The target is the putative N-acetyltransferase YvbK from Gammaproteobacteria.

Target sequence: MTKDALVVEKVSVSSLPRHLLLQADPEEAFIEVYPDDGIGLSARLDGEIVGACVLGGSRHHGELELLNIAVMPALQKRGVGTCLLETAINTAREHSYQHLVLGTGTFGYQLSFYQRHGFRVIEVQRDYFTQHYARPLFENGIQHRDRLWLAFDLSTMLGK

Starting minibinder sequence: RSLVELLREFAEENGVTLEEHKFIIEDGDDDFVLYTYTFTVGDKVFVLILERDLDEEDSEDPNPNTNIYGENKADADAMRAELLALQ

The two are predicted to dock like this:
């Protein structure tokens, strides 16, 4: 996929397609409570939305949380996720946050994806997926149970 | 001995079950290998994570961050120290 065709833009969170957000996080209750003052990112290919990201809500001052990142299945692993994540990191930097944080499972593509883009695990949250989701979540037949909390340290980029 | 090898010894000695996952990512530039080991000691959960780029020259090089994670830093540090004491 060429970068010249892909456009990532800031949009309102409410404008992002619900079905796309549900592909990344199937728990409707979480999507319904995304903060009104959050930041949405849309990724469009030839005018068609192919990916989305939601930023907002944080546990601590100086943190921005990546609440959702989703790419249409047909376009996964073709650079759309990377463009969204890089834009999310730049957005957090532009707003002077010190950390961009997120949660993911203890295995799978997403963990590798985040670590390769500079996120580091800072906490294991026992039984998060079995305690906070209405239904069991599976990836390749294996149930997700514990959540990893990851952080991208934005303060090191200020020293260039 | 590698930190994974120490963990296996610890788990055997203490009756701890390791949930092991190996995930290989092949892309046009680099291949990556992610190993994760989830386990519980008492009522505390831990994860050992090792990821390396297959293009990297030193396969024994640890992640520059800590490789053992827990519900907090103190738990992670104590577990790492316990494993290293087996060397």
């Amino acid at each position: 996929m060429t970068k010249d065709a892909l456009v990532v833009e800031k949009v309102s969170v409410s404008s992002l397609p619900r079905h796309l957000l549900l592909q990344a996080d199937p728990e409707e209750a979480f999507i319904e409570v995304y903060p009104d003052d959050g930041i949405g990112l849309s990724a469009r290919l030839d005018g068609e939305i192919v990916g989305a990201c939601v930023l907002g809500g944080s546990r601590h001052h100086g943190e921005l949380e990546l609440l959702n990142i989703a790419v249409m299945p047909a376009l996964q692993k073709r650079g759309v996720g990377t463009c969204l994540l890089e834009t999310a990191i730049n957005t957090a930097r532009e707003h002077s946050y010190q950390h961009l944080v997120l949660g993911t499972g203890t295995f799978g593509y997403q963990l590798s994806f985040y670590q390769r883009h500079g996120f580091r695990v800072i906490e294991v949250q026992r039984d998060y997926f079995t305690q906070h989701y209405a239904r069991p979540l599976f990836e390749n037949g294996i149930q997700h149970r514990d959540r990893l909390w990851l952080a991208f340290d934005l303060s090191t980029m200020l020293g260039k | 001995r590698s930190l994974v090898e120490l963990l296996r010894e610890f788990a055997e000695e203490n009756g701890v079950t390791l949930e092991e996952h190996k995930f290989i990512i092949e892309d046009g530039d680099d291949d990556f290998v992610l190993y994760t080991y989830t386990f519980t000691v008492g009522d505390k959960v831990f994860v050992l994570i090792l990821e390396r780029d297959l293009d990297e020259e030193d396969s024994e090089d640890p992640n520059p961050n800590t490789n053992i994670y827990g519900e907090n830093k103190a738990d992670a540090d104590a577990m790492r120290a316990e494993l290293l004491a087996l060397q």

All structures and binding changes here are computed rather than measured, with each outcome reflecting a prediction of that variant's interface.

## Design 1: F32E/Y69D

After F32E/Y69D, the binder is predicted to show a large loss in affinity relative to the starting design. Originally, binder Phe32 rests against target Arg116, and binder Tyr69 against target Val121. The variant has no reliable placement, so its contacts are unknown. Two aromatic rings become small, charged groups, which plausibly cover these surfaces poorly. The starting sequence remains the working design.

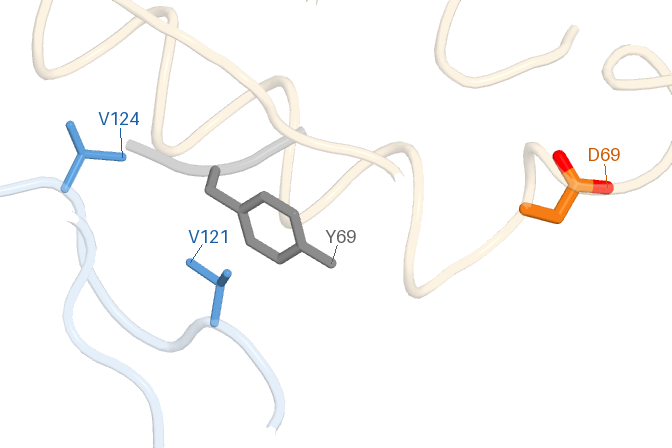
Y69D, overlaid on the earlier pose, near target Val121 and Val124, with the old side chain gray, the new one orange and target residues blue. Each close-up shows one of several predicted models, with close polar atoms joined by dashes; the text counts only contacts that most of the models share.

## Design 2: E51R/E71R

The modeled complex suggests that E51R/E71R greatly loosens binding, and both substitutions are dropped. In the working design, binder Glu51 hydrogen-bonds to target Ser112, while binder Glu71 grazes target Glu123, Val124 and Arg126. The variant's position is uncertain. Both substitutions put positive charge near target arginines, Arg116 and Arg126 respectively, so repulsion is a possible cause.

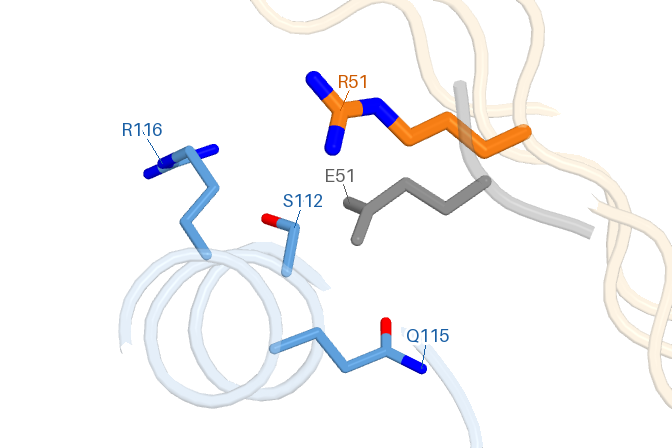
E51R with target Ser112, Gln115 and Arg116.

## Design 3: V45T/G70A/E71I

When V45T/G70A/E71I is introduced, the predicted complex is much weaker. Binder Val45 normally lies against target Val124 and Arg126, and binder Gly70 forms a backbone-to-backbone hydrogen bond with that same valine. No dependable arrangement emerges for the variant. Threonine adds polarity to a packing contact, and alanine may crowd the close backbone approach, but neither effect can be separated from the change at lightly engaged Glu71. The working design stays.

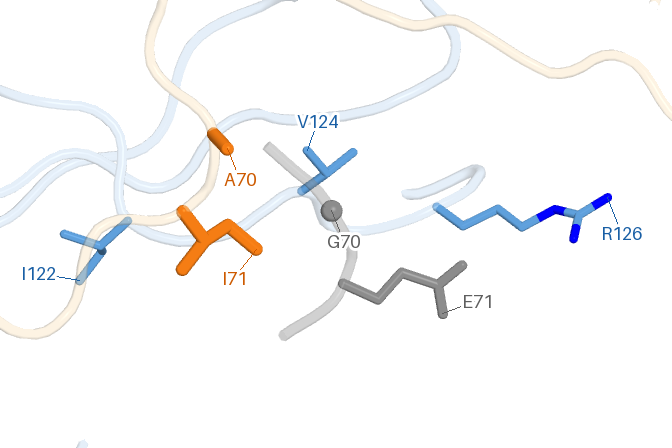
E71I and G70A, overlaid on the earlier pose, with target Ile122, Val124 and Arg126.

## Design 4: D43A/K44D/E51K

In terms of predicted binding, D43A/K44D/E51K makes the binder far inferior to the working design and is set aside. Beforehand, binder Asp43 hydrogen-bonds through its backbone to target Arg126, which binder Lys44 only brushes. The new contacts cannot be read with confidence. Alanine could in principle keep a backbone bond, so suspicion falls more readily on Lys51, which again replaces the partner of target Ser112 with a positive group.

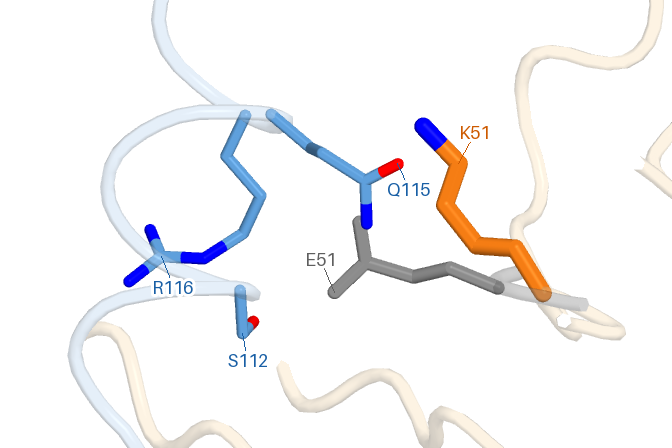
E51K, overlaid on the earlier pose, with target Ser112, Gln115 and Arg116.

## Design 5: D27E/F32H/G70P

If D27E/F32H/G70P is introduced, the computed verdict is severe impairment, and the working design stands. Binder Asp27 sits at the fringe of target Arg116, against which binder Phe32 packs. The variant finds no convincing binding mode. Histidine offers a smaller, more polar ring, while proline restricts the backbone and lacks an amide hydrogen, which could disrupt the pairing of binder position 70 with target Val124.

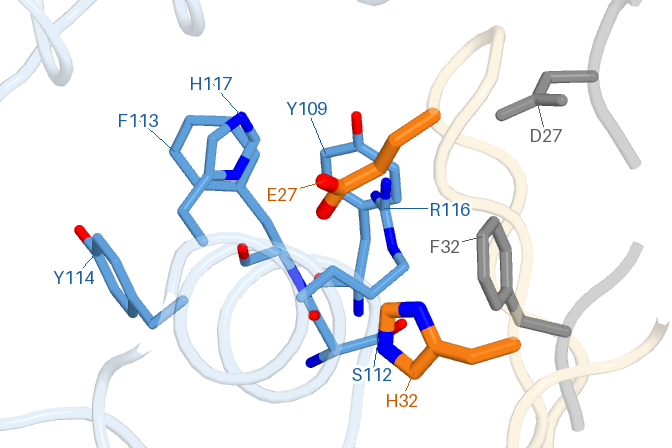
D27E and F32H, overlaid on the earlier pose, with target residues including Tyr109, Ser112 and Arg116.

## Design 6: H21M/N67D

Once H21M/N67D is introduced, the design is predicted to become a tighter binder. Binder Met21 lies against target Phe107 and Ile142, just as histidine did, and its flexible, nonpolar chain may suit that hydrophobic pair better. Binder position 67 makes no lasting target contact as either residue, and binder Val45 loses its packing on target Val124. Methionine is the more obvious explanation, though it is not tested alone. Both substitutions enter the working design.

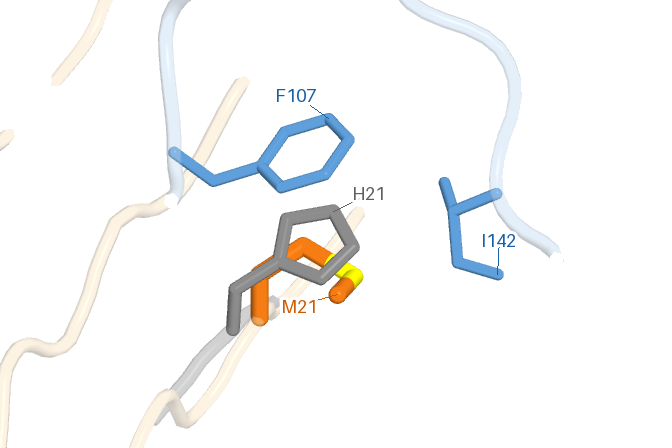
H21M with target Phe107 and Ile142.

## Design 7: V45W/I49S

After V45W/I49S, the binder is expected to show a steep loss in affinity relative to the working design, which is retained. Binder Val45 there rests on target Arg126, and binder Ile49 lightly meets target Leu111, Gln115, Val121 and Leu148. The variant cannot be placed reliably. Tryptophan may be too bulky for the valine's space, while serine removes hydrophobic surface from a mostly nonpolar neighborhood.

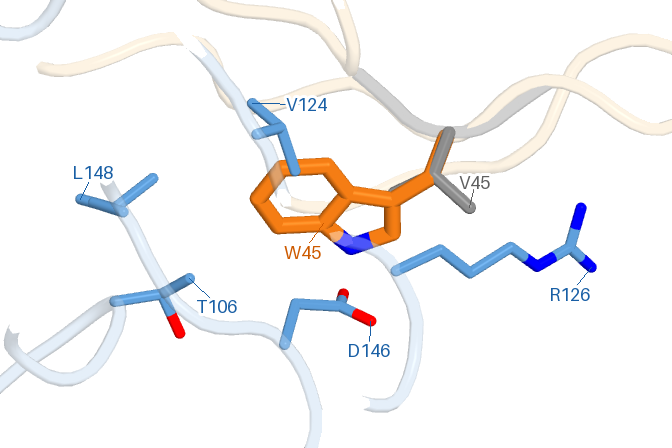
V45W, overlaid on the earlier pose, with target Thr106, Val124, Arg126, Asp146 and Leu148.

## Design 8: E26M/F32L

The modeled complex suggests that E26M/F32L loosens binding considerably, so it is not kept. Binder Met26 gains a backbone hydrogen bond to target Lys77, which the glutamate only skimmed. Binder Leu32 still meets target Arg116, but binder Ile25 loses its packing on target Ser112. These shifts hardly explain so large a drop, although an aromatic face may suit the arginine better than leucine does.

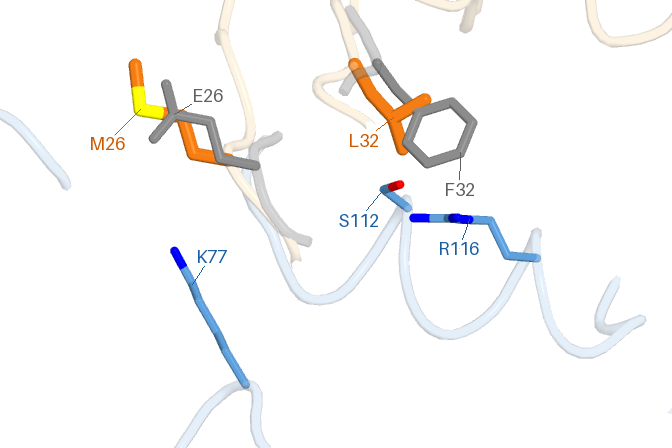
F32L and E26M with target Lys77, Ser112 and Arg116.

## Design 9: T40N/D43G

When T40N/D43G is introduced, the predicted complex is about as tight as before. Binder position 40 stays marginal to target Arg126, and binder Gly43 keeps the backbone hydrogen bond to that arginine, suggesting that the aspartate side chain is dispensable here. Binder Val45 regains target Val124, and binder Glu71 forms a salt bridge with target Arg126, without a clear net benefit. The working design is unchanged.

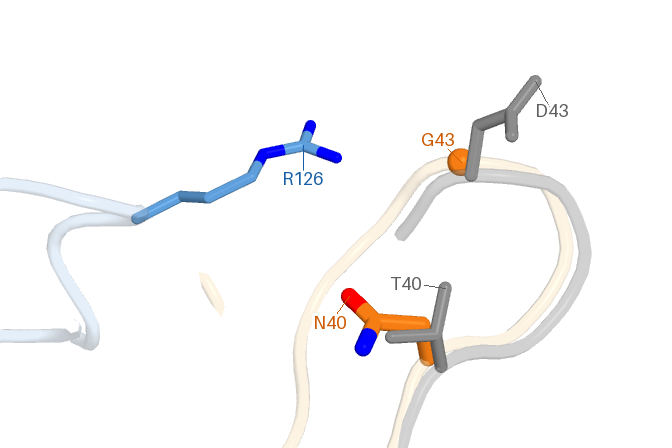
D43G and T40N with target Arg126.

## Design 10: L34Y/I49Y/E71A

For predicted target binding, L34Y/I49Y/E71A leaves the binder far inferior to the working design and is discarded. Binder Leu34 lay against target Phe107 and Leu111. Tyr34 gives up Phe107, packs on target Gly108, Leu111 and Ser112, and hydrogen-bonds to the Gly108 backbone. Binder Tyr49 reaches target Leu111, while Ala71 remains peripheral.

Binder Asp30 also gains a salt bridge to target Arg116, though binder Ile25 loses target Ser112. The added contacts do not account for the outcome; two large rings near the same leucine may strain the fit.

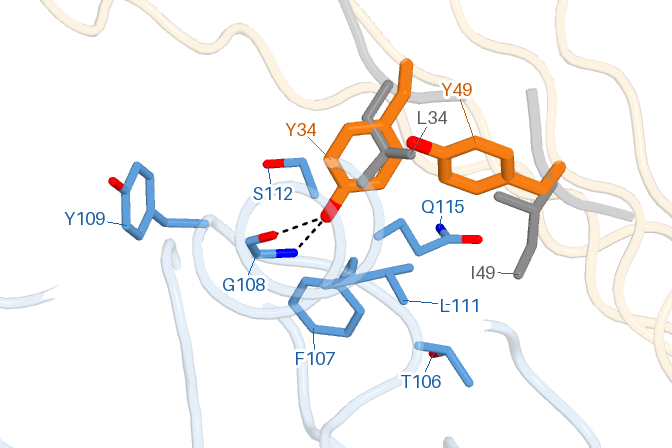
L34Y and I49Y with target residues including Phe107, Gly108, Leu111 and Ser112.

## Design 11: L34T/E71M

If L34T/E71M is introduced, the prediction is major impairment, and neither substitution is carried forward. No trustworthy complex is obtained. Threonine may be too short to reach target Phe107 and Leu111 as binder Leu34 does. Binder position 71 also loses its negative charge near target Arg126, so the cause remains ambiguous.

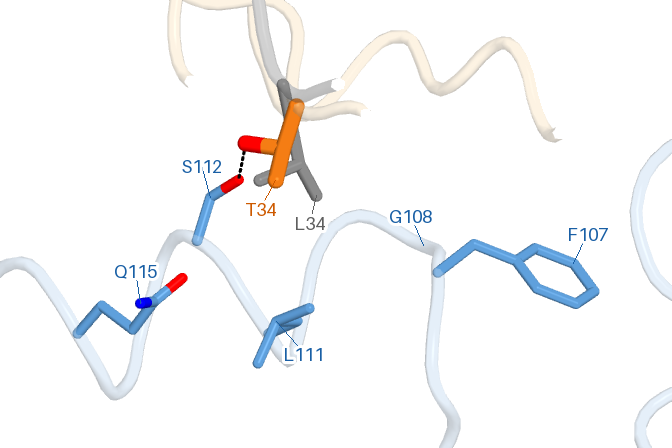
L34T with target Phe107, Gly108, Leu111, Ser112 and Gln115.

## Design 12: E12A/G28E/L34Q

Once E12A/G28E/L34Q is introduced, the design becomes a tighter binder in the model. Binder Gln34 keeps leucine's contact with target Phe107 and trades Leu111 for a hydrogen bond to the target Gly108 backbone. Glutamine is longer than threonine and slimmer than tyrosine, which may let it make that bond without crowding. Binder position 12 still has no stable target contact, and binder Glu28 now skirts the target's Lys77–Gly79 loop.

Elsewhere, binder Ile25 gains target Gly108, binder Asp27 hydrogen-bonds to target Tyr109, and binder Val47 meets target Thr106, while binder Phe23 leaves Tyr109. The credit belongs to the set, and all three substitutions join the working design.

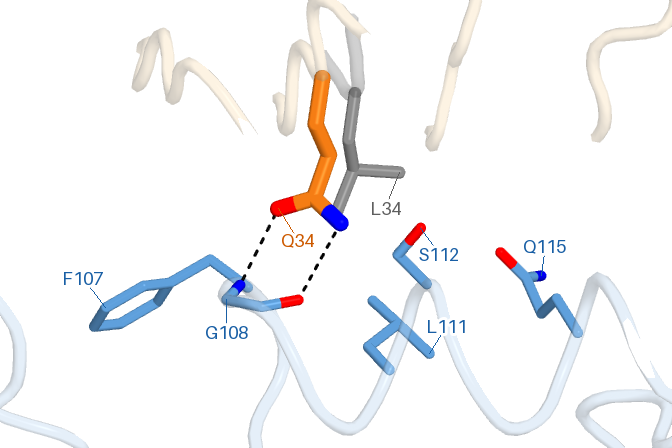
L34Q with target Phe107, Gly108, Leu111, Ser112 and Gln115.

## Design 13: T38W/T40E/E51L

After T38W/T40E/E51L, the binder is predicted to lose affinity relative to the working design, which stays in place. Two marginal binder positions become engaged: Trp38 hydrogen-bonds to target Asp146, and Glu40 forms a salt bridge with target Arg126. Binder Leu51 rests on target Ser112 and Arg116, but cannot make the hydrogen bond and salt bridge that glutamate makes with them in the working design. Binder Phe23 and Ile25 also lose target Gly108, and binder Val47 loses target Thr106. The losses apparently outweigh the additions.

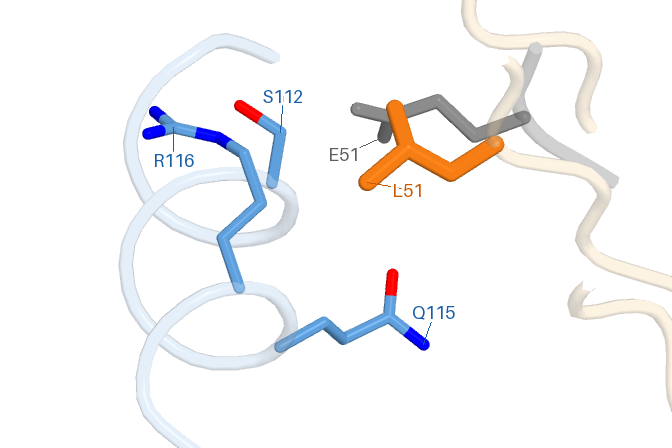
E51L with target Ser112, Gln115 and Arg116.

## Design 14: I25D/F32W/T40E

The modeled complex suggests that I25D/F32W/T40E loosens binding, and the set is dropped. Binder Ile25 covered target Gly108, Tyr109 and Ser112, whereas Asp25 forms salt bridges with target Lys77 and Arg116. Binder Trp32 keeps target Arg116 and adds Ser112, and binder Glu40 again pairs with target Arg126. Meanwhile, binder Phe23 shifts from target Glu139 and Asn140 toward Tyr109, and binder Glu26 loses its backbone bond to target Lys77. The new charge pairs may be poor compensation for the isoleucine's close packing.

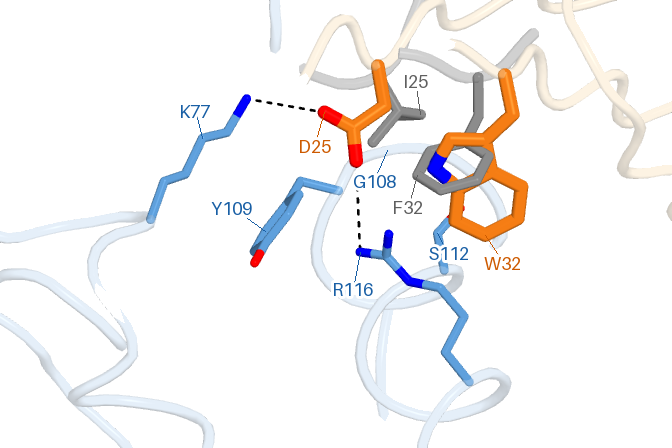
I25D and F32W with target Lys77, Gly108, Tyr109, Ser112 and Arg116.

## Design 15: F32W/E51L

When F32W/E51L is introduced, the computed complex is weaker, so the working design is kept. Binder Trp32 lies against target Arg116 as phenylalanine did. Binder Leu51 again offers only packing where glutamate bonded to target Ser112 and Arg116, and binder Asp27 loses its hydrogen bond to target Tyr109. The loss of these polar interactions is a plausible cause, though the larger ring may contribute.

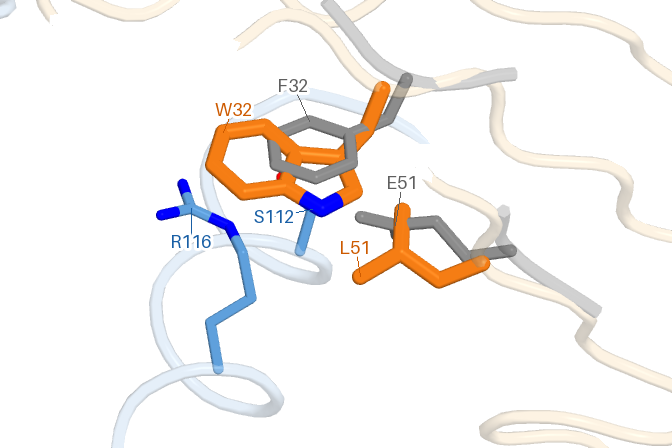
E51L and F32W with target Ser112 and Arg116.

## Design 16: F23Y/E51K

In terms of predicted binding, F23Y/E51K makes the binder markedly inferior to the working design and is not adopted. Binder Tyr23 preserves phenylalanine's packing on target Phe107, Gly108, Glu139 and Asn140, and adds a hydrogen bond to Glu139. Binder Lys51, however, hydrogen-bonds to target Gln115 in place of glutamate's bonds to Ser112 and Arg116. Binder Asp27, Phe32 and Ile49 lose their holds on target Tyr109, Arg116 and Leu111, respectively. Charge reversal beside the arginine seems the likelier cause.

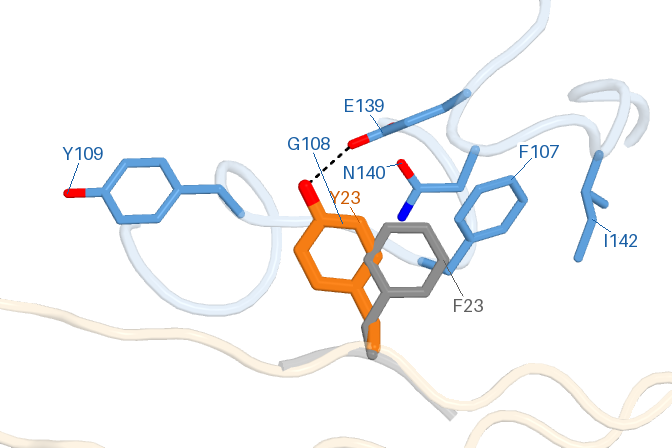
F23Y with target Phe107, Gly108, Tyr109, Glu139, Asn140 and Ile142.

## Design 17: I25T/Y69F

If I25T/Y69F is introduced, the modeled verdict is impairment, and the working design is unchanged. Binder Phe69 maintains tyrosine's contact with target Val121. Binder Thr25 only grazes target Tyr109 and Ser112, where isoleucine packed against both and against Gly108. Binder Asp27 disengages from target Tyr109, and binder Phe23 gains that tyrosine while losing target Glu139. As with aspartate, a smaller, polar residue at position 25 appears to fill the space poorly.

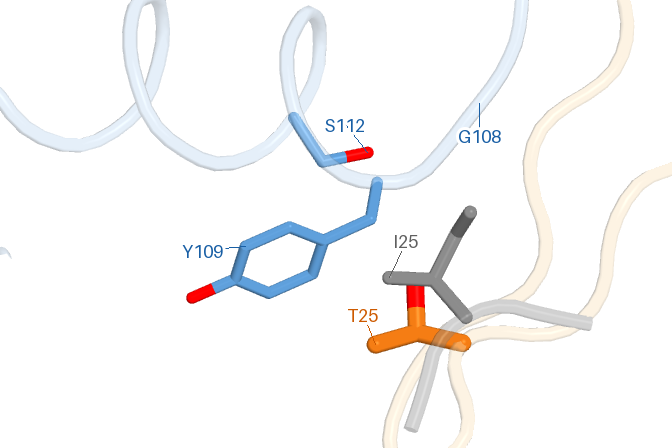
I25T with target Gly108, Tyr109 and Ser112.

## The best design and what the predictions favor

Design 12 is the best overall, carrying E12A/H21M/G28E/L34Q/N67D. Its interface is modeled with confidence, and it is predicted to bind more tightly than the starting design.

Final sequence: RSLVELLREFAAENGVTLEEMKFIIEDEDDDFVQYTYTFTVGDKVFVLILERDLDEEDSEDPNPNTDIYGENKADADAMRAELLALQ

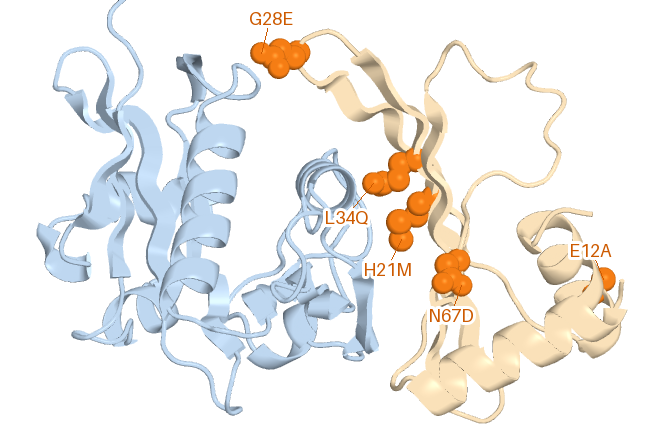
The whole final complex, with the target pale blue, the binder pale orange and the side chains that differ from the start as orange spheres.

Because substitutions always came in groups, the preferences at individual positions are inferences. The predictions favor nonpolar side chains along the binder's first strand: Met21 against target Phe107 and Ile142, aromatic Phe23 between target Phe107 and Glu139, and Ile25 over target Gly108, Tyr109 and Ser112. At binder position 34, they favor a slim side chain of medium length, with glutamine able both to touch target Phe107 and to bond to the Gly108 backbone. Binder Thr36 adds a hydrogen bond to the target Thr106 backbone.

Around target Arg116, the favored arrangement is binder Phe32 together with acidic Asp27 and Glu51, which also hydrogen-bond to target Tyr109 and Ser112, respectively. Compact hydrophobic residues at binder positions 45, 47 and 49 meet target Arg126, Val124 and Leu111, and the ring of binder Tyr69 covers target Val121. Backbone hydrogen bonds link binder Glu26, Asp43 and Gly70 to target Lys77, Arg126 and Val124, with position 43 also tolerating glycine.

The predictions argue against positive or purely nonpolar residues at binder position 51, small polar residues at 25, bulky rings at 34, 45 and 49, and replacing Phe32 or Gly70. They favor preserving this packing and charge pairing over adding hydrogen bonds or salt bridges at its expense.